# Fitting a minibinder to a family 19 glycoside hydrolase

How does a small protein grip a surface that mixes flexible, positively charged side chains with patches of exposed hydrocarbon? Charged groups need partners to make up for the water they lose, while nonpolar patches need a cover of matching shape. That is the problem posed by this site on a glycoside hydrolase family 19 catalytic domain-containing protein.

Target sequence: MPITEQQLLQILPNARPVAGIFVPALNRAMLRWKIDSRLRIAAFRAQVGHESGQLRNLVESLNYRADRIRQVGQASPAGSRWRSLVPRADELGGKPERLGNAVYGGRMGNGPESSGDGWRFRGRGLIQLTGRDNYRAAGQALGLPLLEQPELLEQPEHAAQSAAWWWSQRGLNELADSGRIQDIGSIINTGKPGRVPHGAAERKALYDLAVKVLS

Starting minibinder, 71 residues: DLRTRVKRSVDENGNRIFLIAVLDENGEPVLTLRLEQSKKTGEYEAESLNLPGADQQDRKEFAEHYGKIVQ

This is the structural model for those sequences.
Amino acid sequence: MPITEQQLLQILPNARPVAGIFVPALNRAMLRWKIDSRLRIAAFRAQVGHESGQLRNLVESLNYRADRIRQVGQASPAGSRWRSLVPRADELGGKPERLGNAVYGGRMGNGPESSGDGWRFRGRGLIQLTGRDNYRAAGQALGLPLLEQPELLEQPEHAAQSAAWWWSQRGLNELADSGRIQDIGSIINTGKPGRVPHGAAERKALYDLAVKVLS
Amino acid sequence: DLRTRVKRSVDENGNRIFLIAVLDENGEPVLTLRLEQSKKTGEYEAESLNLPGADQQDRKEFAEHYGKIVQ
């Protein structure tokens, strides 16, 4: 069941600058991936709204200052990936492409840091799809050349489609049917159910509002 | 210059919960995480780690590290 721009803005008022583009894109994506009941739509809209700053944040920034890189490393375990970046903080600070390659190199199917894949396949879309393997899978599912043109996920149509596909792939419609909103947030945040997601209170509040708006 | 703040609670199953925020000198969060210690095993798991690209290995390392700090 399609939702209106008014209903979207009642749930996600800060989406106003992009609502006109996203309403039709989300309606098409939800139809395609069977996000089609009141509870499914409410859960989906709440979670992607939270993840994307109410549909406004489609690309991971990675623009850390050198002092913040040092602070994160200082707060990280010895031998950890983030601790290992501390000697490079001046090289990486203010250089989001370099930081992305350092952080995501050799992960999620990316080539090593020198390949440029970490920045190339950084988080994009409403659910921050990250990594070469995930871009390949989304491209295959959506019929898009995402390995060649990863920036296509910054377009609202493709951001909506990739989020709905990812949702469907994880069985989140079924969790929404059971009202298991915290488990949905947990899977989005950690890949596993049964944990407390970052922003759990906000996700729940958005969900409760969405259920009311769609009733 | 970093300050670590820990908020302690117990969940409905008796697991100990630690909400950890590491703050800079201006009180801005550098990182945050939720740490859970199983009542059953005593083992720590890190959840809600607010760090770009954090994976399961990162969470294990953070759980071990912050588990020692909150003991």
């Amino acid at each position: 069941m399609p939702i209106t721009e008014q209903q979207l803005l009642q749930i996600l008022p800060n989406a106003r600058p992009v609502a006109g583009i996203f309403v039709p894109a989300l309606n098409r994506a939800m139809l395609r991936w069977k996000i089609d009941s009141r509870l499914r739509i409410a859960a989906f809209r709440a979670q992607v709204g939270h993840e994307s700053g109410q549909l406004r944040n489609l690309v991971e920034s990675l623009n850390y200052r050198a002092d913040r890189i040092r602070q994160v490393g200082q707060a990280s375990p010895a031998g950890s990936r983030w601790r290992s970046l501390v000697p490079r903080a001046d090289e990486l600070g203010g250089k989001p492409e370099r930081l992305g390659n350092a952080v995501y190199g050799g992960r999620m199917g990316n080539g090593p840091e020198s390949s440029g894949d970490g920045w190339r396949f950084r988080g994009r879309g409403l659910i921050q799809l990250t990594g070469r393997d995930n871009y390949r899978a989304a491209g295959q599912a959506l019929g898009l050349p995402l390995l060649e043109q990863p920036e296509l996920l910054e377009q609202p149509e493709h951001a909506a489609q990739s989020a709905a596909w990812w949702w469907s792939q994880r069985g989140l419609n079924e969790l929404a049917d059971s009202g298991r909103i915290q488990d949905i947030g947990s899977i989005i945040n950690t890949g596993k159910p049964g944990r407390v997601p970052h922003g759990a209170a906000e996700r729940k509040a958005l969900y409760d509002l969405a259920v009311k708006v769609l009733s | 210059d970093l300050r670590t703040r820990v908020k302690r609670s117990v969940d409905e199953n008796g697991n100990r919960i630690f909400l950890i925020a590491v703050l800079d000198e201006n009180g801005e969060p550098v990182l945050t995480l939720r740490l859970e210690q199983s009542k059953k095993t005593g083992e720590y798991e890190a959840e809600s780690l607010n760090l770009p690209g954090a994976d399961q290995q990162d969470r294990k390392e953070f759980a071990e590290h912050y588990g020692k700090i909150v003991q």

All structures and binding outcomes here are predictions from a modelled interface, and none is measured.

At the start, the binder's second and third strands lie against the target helix carrying R68, V72 and A75. Its fourth strand runs beside the target loop from R195 to H198. The loop and helix that follow reach target W82, R107 and P77. Each design is made from, and compared with, the best one so far, called the parent sequence.

## The strands and their helical neighbours

Consider V22D, which is predicted to worsen binding greatly. Binder V22, on the second strand, rests against the methyl group of target A75. Aspartate keeps that contact, and binder L2 now reaches A75 too, so the likely trouble is chemical: a carboxylate gives up water beside a group that cannot hydrogen-bond to it. The parent sequence keeps valine.

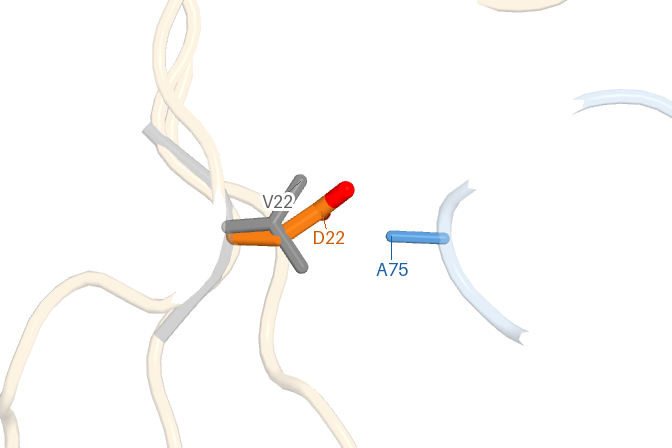
V22D beside target A75, with the old side chain in gray, the new one in orange and the target in blue. Here and below, any dashes link polar atoms that lie close in one sampled model; only those that persist from model to model count as bonds in the text.

Against the target, V22F/D58Q makes for a far worse predicted binder. Phenylalanine still meets target A75, but binder L31 no longer does. On the binder helix, D58 forms salt bridges with target R81 and R107, whereas glutamine only grazes W82 and R107. Crowding by the ring and loss of charge pairing are both plausible causes, and this design cannot separate them. Neither edit is kept.

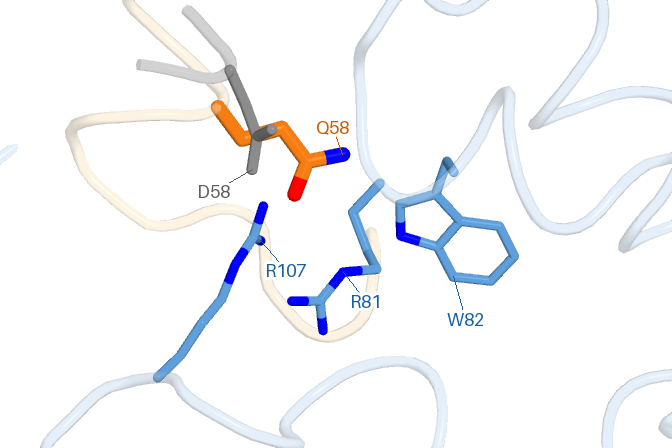
D58Q with target R81, W82 and R107.

L31I appears inconsequential for predicted binding. Leucine and isoleucine both lie against target A75 from the binder's third strand, which suggests that this nonpolar contact tolerates either branching pattern. The parent sequence stays as it is.

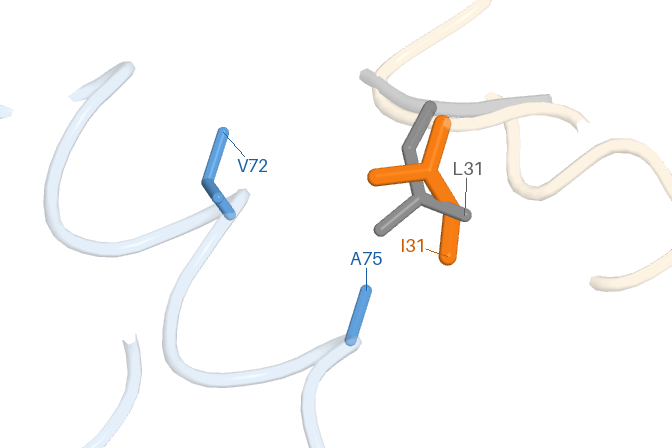
L31I with target V72 and A75.

Consider E47N/N50S, which tends to leave computed binding alone. On the binder's fourth strand, asparagine keeps E47's contact with target R195 but loses its hydrogen bond to the V196 backbone. In the following loop, serine gives up N50's contact with target H198. These interactions seem to contribute little on balance, a reminder that a visible contact need not be a valuable one. The edits are not carried forward.

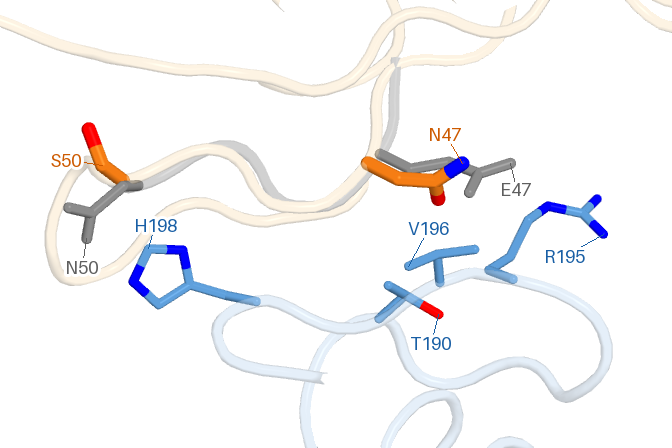
E47N/N50S with target T190, R195, V196 and H198.

Against the target, V22I/F62Y makes for a better binder in the model. Isoleucine preserves the contact with target A75 while offering a little more hydrocarbon. On the binder helix, tyrosine lies against target S76 and P77 as phenylalanine does, and adds a hydrogen bond to S76. Nearby, the backbone of binder P52 and G53 gains hydrogen bonds to target W82 and R107, while G53 and D58 lose their links to target R81. Either edit could be responsible, and both enter the parent sequence.

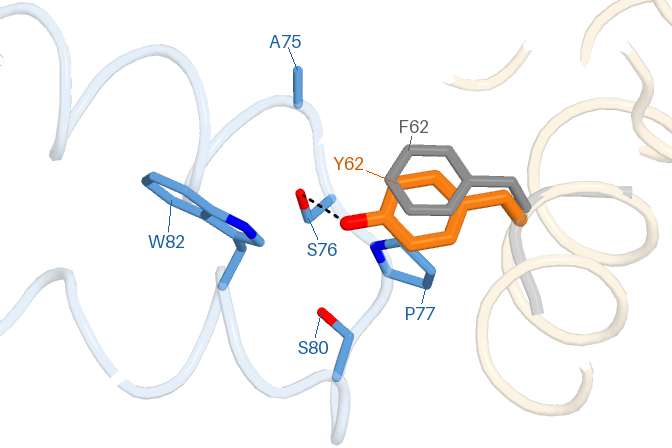
F62Y with target A75, S76, P77, S80 and W82.

## Along the target loop from K192 to H198

Q56E appears beneficial to predicted binding. Binder Q56, near the start of the helix, only brushes target K192. Glutamate settles against that lysine and forms salt bridges with both K192 and R195. Because the two side chains are nearly the same size, the added negative charge is the likeliest explanation. E56 joins the parent sequence.

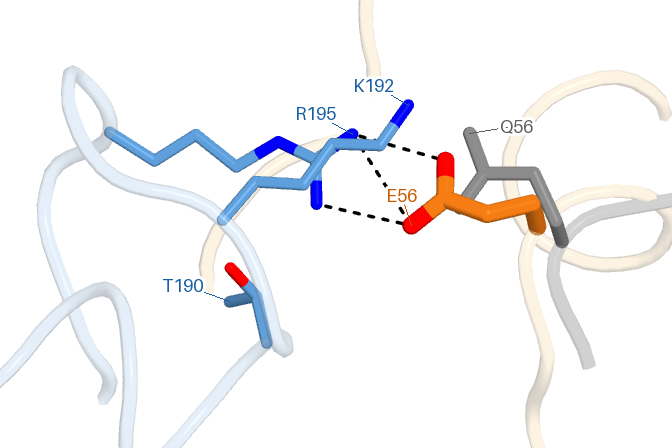
Q56E with target T190, K192 and R195.

Consider S48L, which is expected to worsen binding. Binder S48, on the fourth strand, hydrogen-bonds to the backbone of target V196 and touches H198. Leucine finds no lasting contact, the binder shifts, and its E47 and N50 also let go of this target loop. The larger, nonpolar side chain probably cannot fit where serine sits, so serine stays.

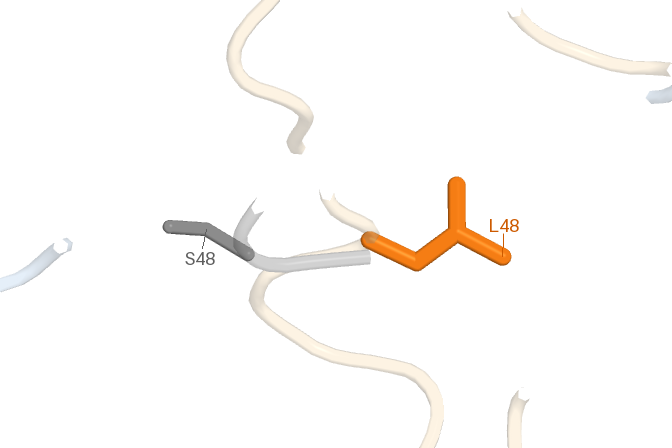
S48L, with the old binder laid onto the new pose.

## The binder loop near W82 and R107

Against the target, G53E makes for a far worse binder by prediction. In the parent sequence, the backbone of binder G53 hydrogen-bonds to target R107. An acid near an arginine might look attractive, but this variant cannot be placed reliably on the target, leaving no new contacts to interpret. Glycine may allow a close approach or a backbone turn that glutamate cannot. The edit is dropped.

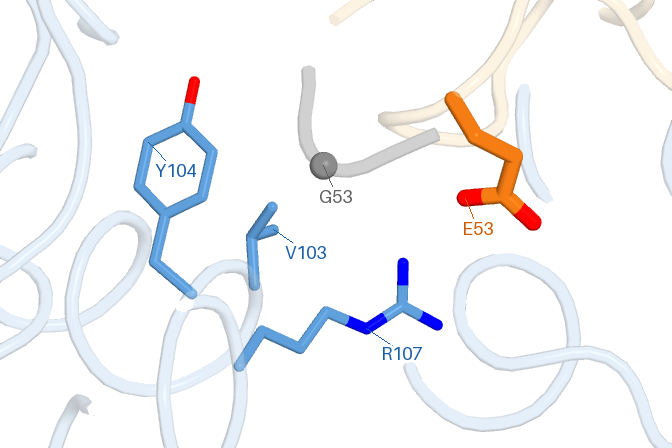
G53E laid onto the parent sequence's pose, with target V103, Y104 and R107.

P52M/A54D appears severely detrimental to modelled binding. In the same binder loop, P52 rests on target W82 and A54 lightly touches R107. Again the variant has no trustworthy bound arrangement. Losing proline's rigid ring could loosen the loop, or aspartate could be hard to accommodate, but neither cause is isolated. The parent sequence keeps its loop.

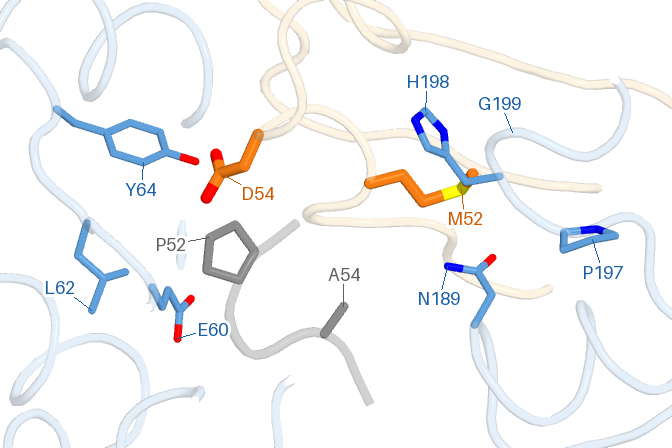
P52M/A54D laid onto the parent sequence's pose, with target residues including Y64, N189 and H198.

## Around R195 and the outlying contacts

Consider D24T/E56Y, which tends to worsen predicted binding. Binder D24, in a loop, trades its salt bridge with target R68 for a faint threonine contact with Q71. Tyrosine at binder position 56 loses the salt bridges to target K192 and R195 and only skims the lysine. Each edit removes an acid from a basic partner, so either could account for the decline. Both are set aside.

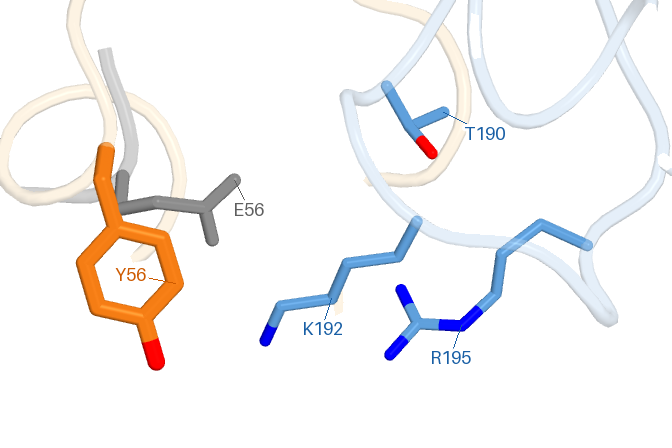
E56Y with target T190, K192 and R195.

Against the target, E36K makes for a better predicted binder. Binder E36, on the third strand, has no persistent target contact, and lysine only just reaches target G194. Binder E47 and S48 even lose their hydrogen bonds to the backbone of target V196. The contacts do not explain this gain. K36 is carried into the parent sequence.

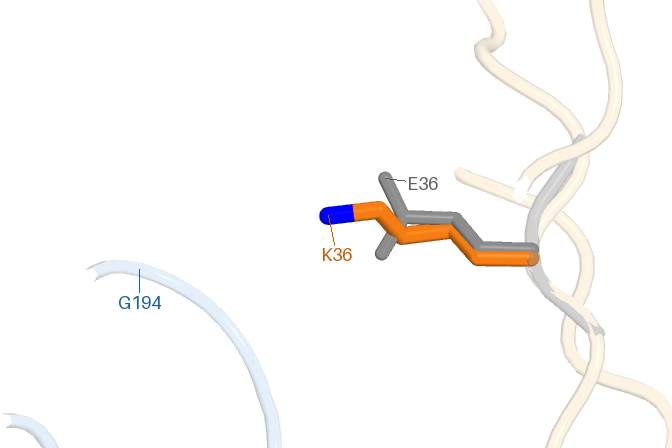
E36K with target G194.

L2A/S48A appears highly detrimental to computed binding. Shortening L2, near the binder's N terminus, removes its contact with target Q71. At binder position 48, serine lies against target P197 and H198, whereas alanine meets N189. Binder E56 also loses its hold on target K192 and R195. The damage may come from either edit or from this wider rearrangement, and neither is retained.

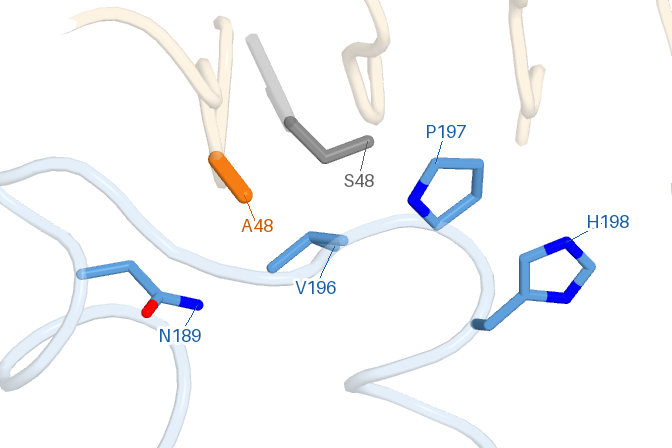
S48A with target N189, V196, P197 and H198.

Consider E56K, which is predicted to weaken binding. In the current parent sequence, binder E56 leans on target K192 and forms a salt bridge with R195. Lysine loses the bridge and keeps only a glancing contact with K192. Together with Q56E, this single edit supports the inference that the basic loop favors a negative charge here. Glutamate stays.

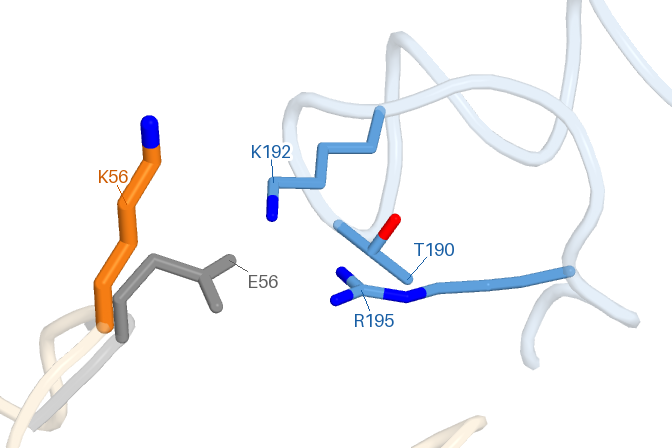
E56K with target T190, K192 and R195.

## Further along the binder helix

Against the target, R59Y makes for a worse binder in the model. Binder R59 touches target T190 and sits close to the like charge of R195. Tyrosine contacts both and removes that apparent repulsion. However, binder E45 loses its salt bridge with R195, E47 loses its contact with the same arginine, and V30 parts from target R68. Those losses may outweigh the local relief, and the parent sequence keeps arginine.

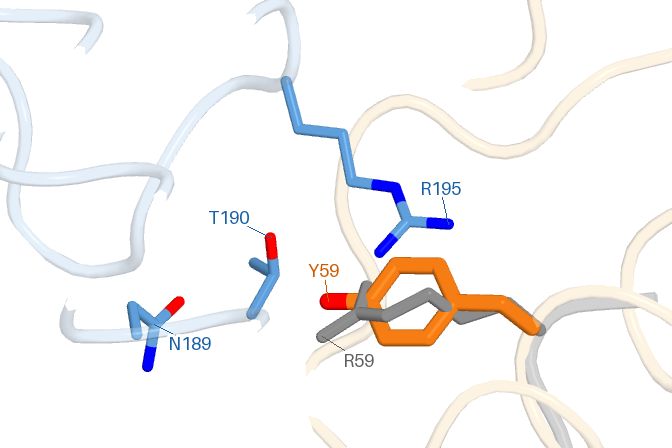
R59Y with target N189, T190 and R195.

Y62F appears inconsequential for predicted binding. Restoring phenylalanine to the binder helix removes the hydrogen bond to target S76, while the ring still covers S76 and P77. The hydroxyl therefore seems dispensable. That points to V22I as the likelier source of the earlier joint gain, although the sequence has since changed elsewhere. The parent sequence retains Y62.

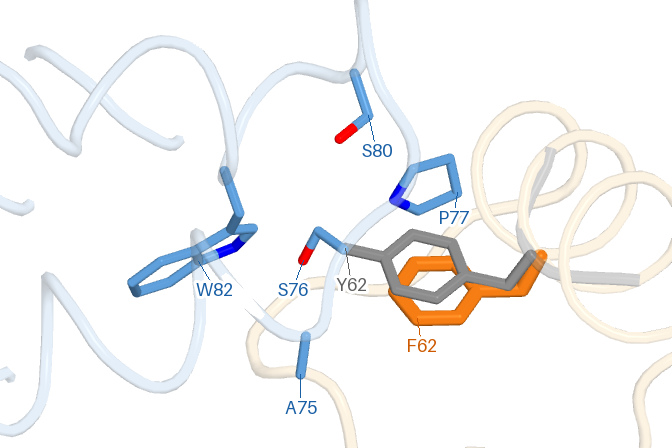
Y62F with target A75, S76, P77, S80 and W82.

## The whole interface

The best design of the series carries V22I/E36K/Q56E/F62Y. It is predicted to bind far better than the starting design, and its interface is modelled with confidence.

Final sequence: DLRTRVKRSVDENGNRIFLIAILDENGEPVLTLRLKQSKKTGEYEAESLNLPGADEQDRKEYAEHYGKIVQ

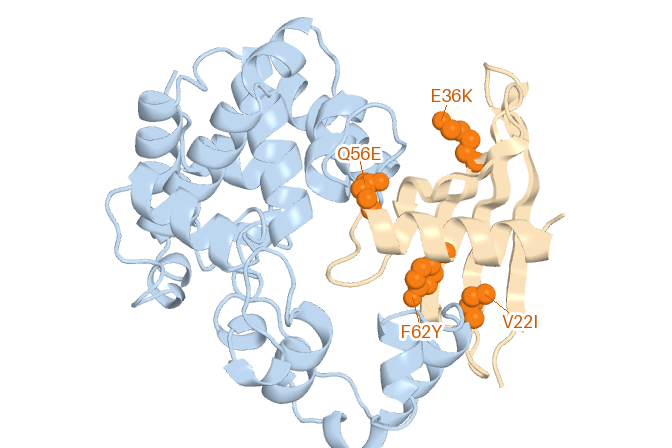
The final complex, with the target in pale blue, the binder in pale orange and the side chains that differ from the start as orange spheres.

The predictions favor a binder that covers target A75 with medium-sized aliphatic side chains: isoleucine at position 22, and leucine or isoleucine at 31. At binder position 62, either phenylalanine or tyrosine serves against target S76 and P77. They also favor acids facing the target's basic residues, most clearly E56 beside K192 and R195. The final model pairs binder D24 with R68, E45 with R195, D55 with R107, and D58 with R81 and R107, though none of these acids is tested alone. Binder G53, S48 and R59 are best left in place, as are P52 and L2 on the weaker evidence of paired edits. Lysine is preferred to glutamate at 36, for reasons that remain unclear.

The predictions argue against an acid at binder position 22, a positive charge at 56, leucine at 48 and tyrosine at 59. They also warn against adding acids to the loop around G53 merely because target R107 is near, since a complementary charge seems to help only where the local shape can accept it.